Student: The target is leucyl aminopeptidase from Eubacteriales.

Target sequence: MEDNRIIECIERAHYILSNLMAVKPGEEVLIAIDPQTDMRMANAMAAAALMCGAEYNVSMMPIRGKDKATIFPKTLELAMEACDVFVGMTTASGAAIYNNRLKELMNEKKLREVSICLRHIDNFTRGGALARTA

Starting minibinder: MNRINILINLDTEKIYVFGDLDDMLDEGDELEEEGFDEEDFIFASIRKDELSEKNKKALLDMAKKNSDFFDDYAPEDFLKLIQ

Tutor: All the structures and binding effects here come from computation, not measurement.

Student: The first variant is I46V. Binder I46 rests against target M21 and R112. What happens?

Tutor: Predicted binding is essentially unchanged. Valine keeps both contacts, so isoleucine's extra methyl group seems dispensable. The starting sequence remains the working design.

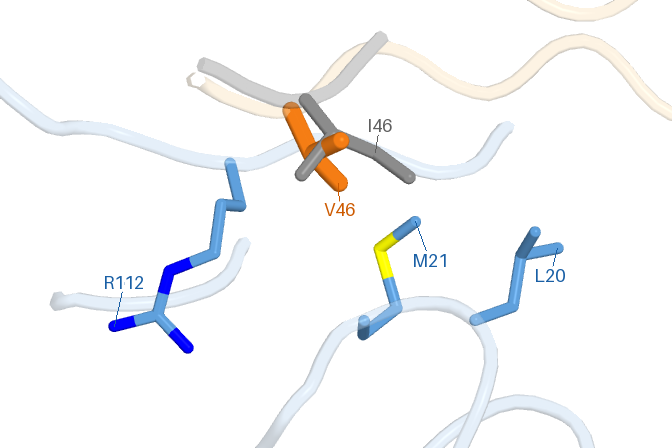
I46V beside target L20, M21 and R112, with the old side chain gray, the new one orange and target residues blue. Here and below, any dashes link polar atoms that lie close in one sampled model; the text counts only contacts that most of the models share.

Student: What about L21K with K54D? L21 packs against target I97, K103 and M106, while K54 hydrogen-bonds to target S18 and touches N19.

Tutor: The pair is predicted to weaken binding. K21 hydrogen-bonds to the target's I97 backbone but leaves K103, D54 finds no lasting partner, and the binder's hydrogen bonds to target Y98 disappear. Either change could be responsible.

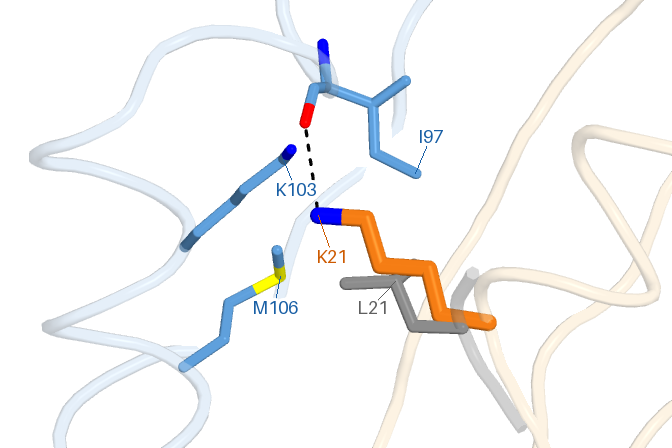
L21K with target I97, K103 and M106.

Student: Next come F43M, N55R and L59R. On the target, F43 contacts A95, I97 and S115, N55 bonds to the N19 and L20 backbone, and L59 grazes L20.

Tutor: Together they are predicted to weaken binding. M43 retains the backbone bond to target S115 but loses the ring's packing. R55 shifts to the target's S18 backbone, and R59 takes over its former partners. Lost packing or two crowded positive charges might explain it.

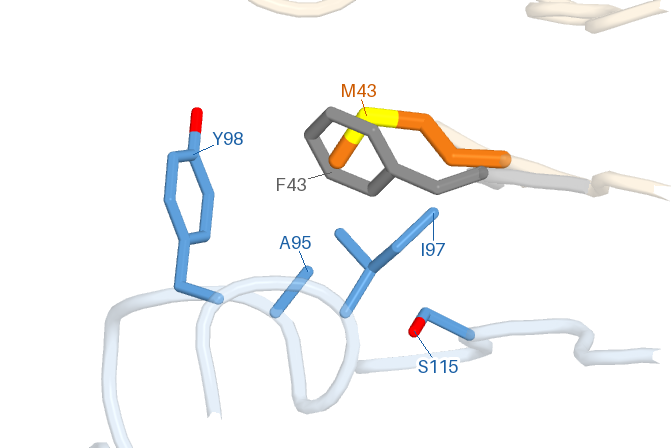
F43M with target A95, I97, Y98 and S115.

Student: And F43R, at that same site, with E39Q? E39 forms a salt bridge with target R119.

Tutor: Predicted binding holds about level. R43 also loses the packing, but Q39 hydrogen-bonds to target R119 and the T91 and C117 backbone, while binder D37 picks up the salt bridge. These gains may compensate, or the ring may matter little.

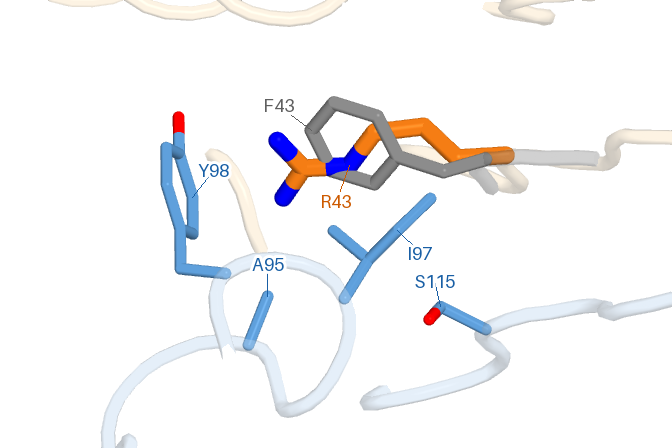
F43R with target A95, I97, Y98 and S115.

Student: How do F43Y and L59F fare, replacing that ring and the leucine near target L20?

Tutor: They make little predicted difference. Y43 preserves phenylalanine's contacts, as a similar ring might, and F59 settles against target L20. The working design stays unchanged.

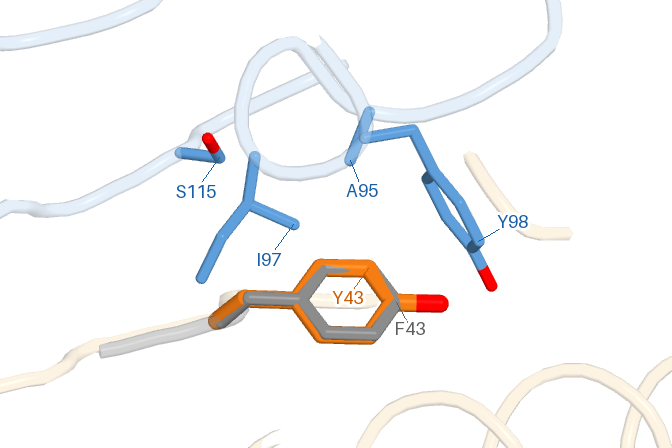
F43Y with target A95, I97, Y98 and S115.

Student: L10V alters a binder loop residue that touches target L118. What follows?

Tutor: It is predicted to strengthen binding, and joins the working design. V10 contacts target L118 and N123, and binder F41 gains a backbone hydrogen bond to target C117. The shorter side chain may let the binder's third strand pair further along the target's strand.

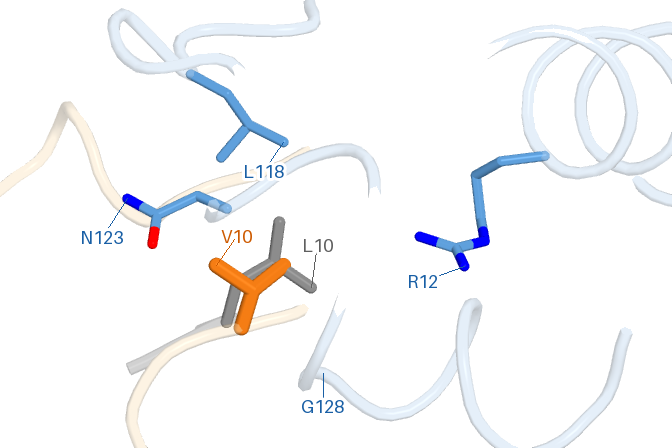
L10V with target R12, L118, N123 and G128.

Student: Now E13K, S45Q and A58L. E13 touches target G128, S45 pairs backbones with target E113, and A58 sits against target N19.

Tutor: This variant is predicted to weaken binding sharply. K13 keeps its contact, L58 moves to target Y15, and Q45 reaches target I97 and M106. Binder R3 loses its bonds to the target's M106 and L111 backbone, and binder L21 loses M106. Glutamine may crowd them out, though its effect isn't isolated.

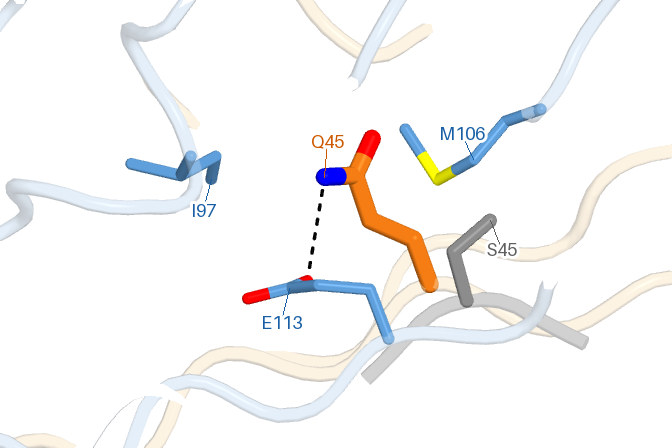
S45Q with target I97, M106 and E113.

Student: What of E38D, E39K and L59E? E38 lies against target A95 and C117, E39 bridges to target R119, and L59 skims target L20.

Tutor: They are predicted to weaken binding. D38 takes over the salt bridge, K39 sits against the like-charged target R119, and E59 puts a charge near the target's hydrophobic L20. Both placements are plausibly costly.

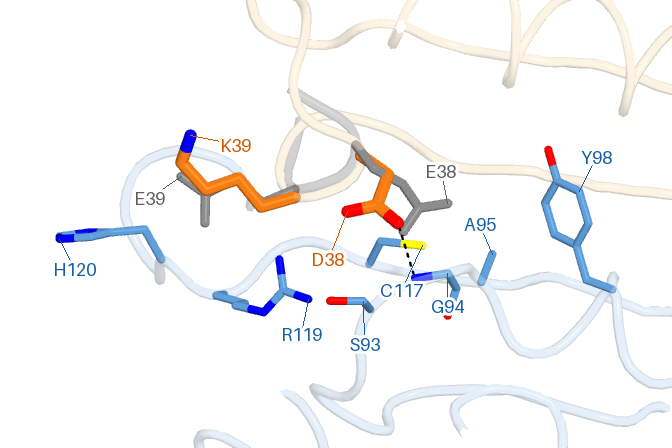
E38D and E39K with target residues including G94, A95, C117 and R119.

Student: Consider L21V, F41Y and A58G. On the target, L21 contacts I97, K103 and M106, F41 bonds to the C117 backbone, and A58 touches N19.

Tutor: The combination is predicted to weaken binding. V21 and G58 seem too short to maintain their packing, and Y41 loses the backbone bond. The cost can't be divided among them.

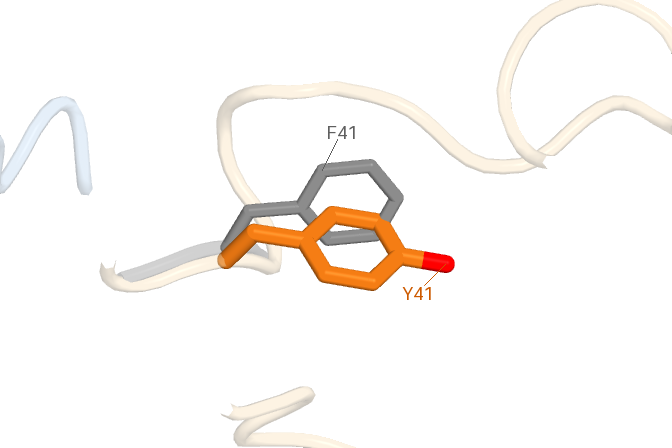
F41Y, with no target residue near enough to be drawn.

Student: Suppose L21K, at that same patch, comes with E13Q and K54R. E13 touches target G128, and K54 now only brushes target S18 and N19.

Tutor: That is predicted to weaken binding greatly. Q13 keeps its contact and R54 bonds to target N19, but K21 again leaves target K103, and binder L25 loses its bond to target Y98. Lysine in a largely hydrophobic patch, near another lysine, is a recurring suspect, though never tested alone.

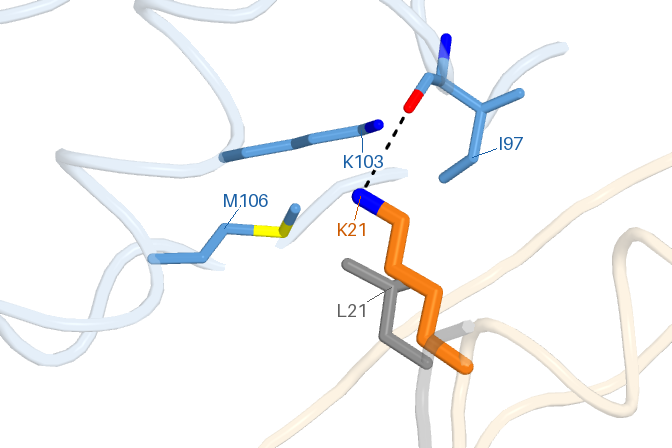
L21K with target I97, K103 and M106.

Student: And E13Y with F41Y, at the positions meeting target G128 and C117?

Tutor: These are predicted to weaken binding. Y13 still touches target G128, but Y41 again lacks the backbone bond, and neighboring binder residues lose contacts with target C117, L118 and N123. Tyrosine may loosen this end of the strand pairing.

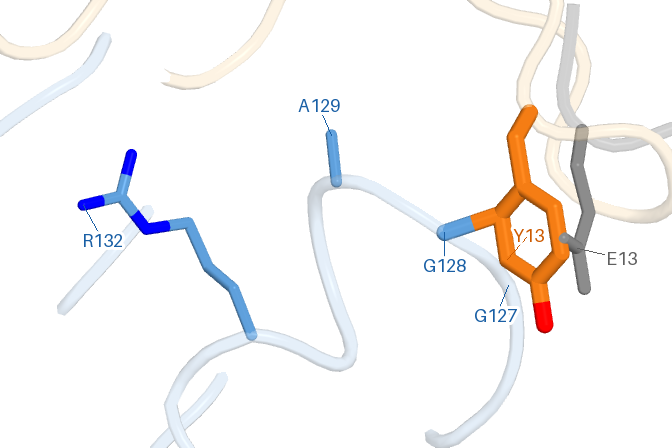
E13Y with target G127, G128, A129 and R132.

Student: What does S45N do alone, where serine pairs with the target's E113 backbone?

Tutor: Predicted binding hardly moves. N45 keeps the pairing and touches target M106, while binder L21 loses that contact, which looks like an even trade.

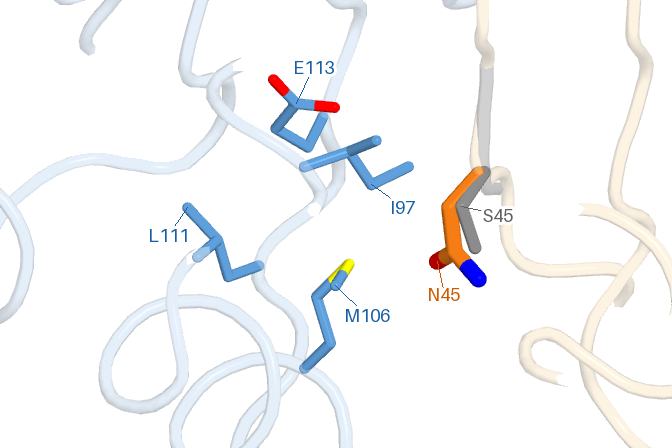
S45N with target I97, M106, L111 and E113.

Student: Next are E38I and R47P. E38 contacts target A95 and C117, and R47 leans on target K110.

Tutor: The pair is predicted to strengthen binding, and both enter the working design. I38 makes only glancing contact, while P47 packs against target K110 and R112. Binder D29 and E32 gain salt bridges to target K68. Removing a positive charge beside two basic residues may help, as may proline's rigidity, but neither change is isolated.

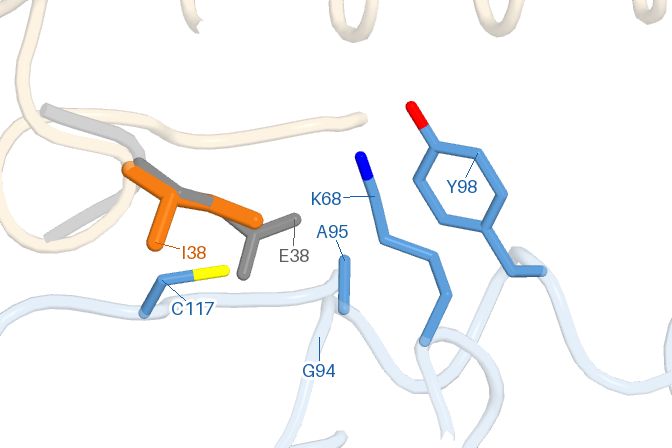
E38I with target K68, G94, A95, Y98 and C117.

Student: How about E50S, L59I and M62L? E50 bridges to target K24 and touches R112, L59 has no stable contact, and M62 meets target L130.

Tutor: They are predicted to strengthen binding, so all three are carried forward. S50 gives up the salt bridge and I59 just grazes target L20, but L62 packs against target L20, A129 and L130. Binder N55 and A58 also gain contacts. Better seating of the binder's second helix is a plausible shared explanation.

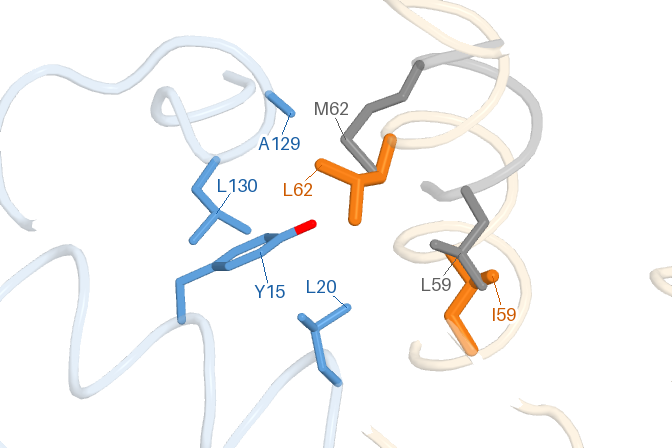
M62L and L59I with target Y15, L20, A129 and L130.

Student: Now A44W and S45F. A44 touches target V114, and S45 pairs with target E113.

Tutor: This variant is predicted to weaken binding substantially. W44 reaches target L20 and M21, and F45 covers target M106, but binder R3 loses its hold on target M106 and L111. As in the S45Q variant, bulk may displace an existing anchor.

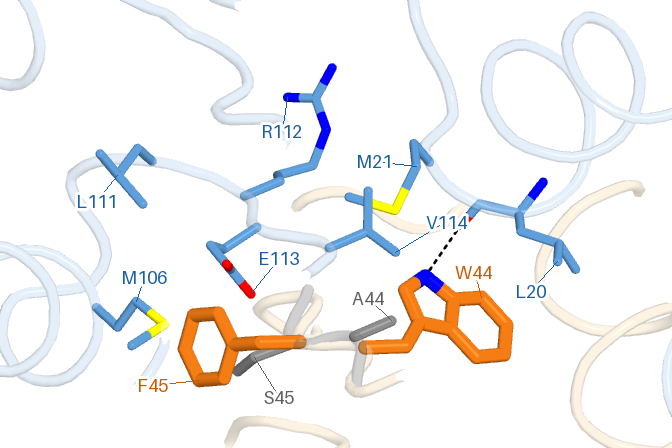
S45F and A44W with target residues including L20, M21, M106 and L111.

Student: And A44I alone, at that contact with target V114?

Tutor: Predicted binding stays about the same. I44 adds contacts with target L20 and M21, so there appears to be room, though filling it brings no clear benefit. The working design stands.

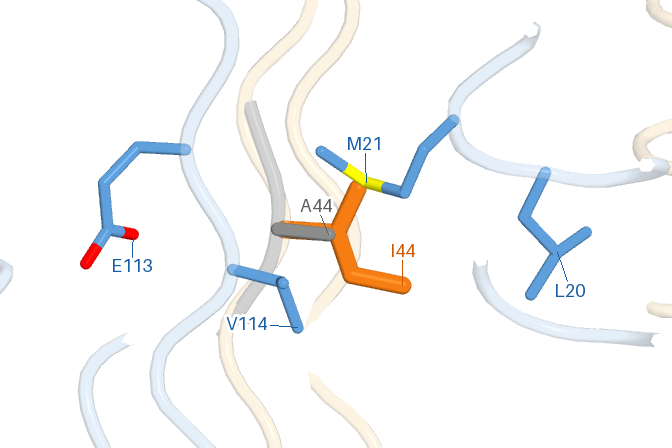
A44I with target L20, M21, E113 and V114.

Student: Which design is best overall?

Tutor: The one carrying L10V, E38I, R47P, E50S, L59I and M62L. It is predicted to bind far more strongly than the start, with a confidently modelled interface.

Final sequence: MNRINILINVDTEKIYVFGDLDDMLDEGDELEEEGFDIEDFIFASIPKDSLSEKNKKAILDLAKKNSDFFDDYAPEDFLKLIQ

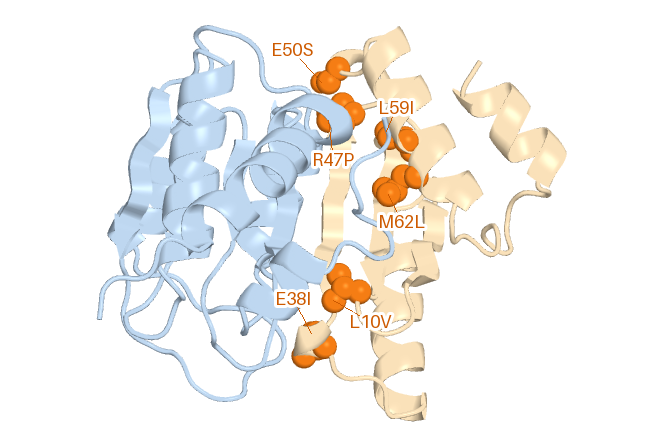
The final complex, with the target pale blue, the binder pale orange and changed side chains as orange spheres.

Student: What does this target want from a binder?

Tutor: The predictions favor a strand pairing binder positions 41, 43 and 45 with target C117, S115 and E113. Hydrophobic side chains surround it: V10 against target L118, L21 against I97 and M106, and L62 against L20 and L130. Proline at 47 suits the target's K110 and R112, acidic residues complement its K68 and R119, and binder R3 anchors to its M106 and L111 backbone. Binder positions 43, 44 and 46 tolerate some variation.

They disfavor variants with lysine or valine at binder position 21, tyrosine at 41, charge at 59, or glutamine or phenylalanine at 45, although all of these appear only alongside other changes.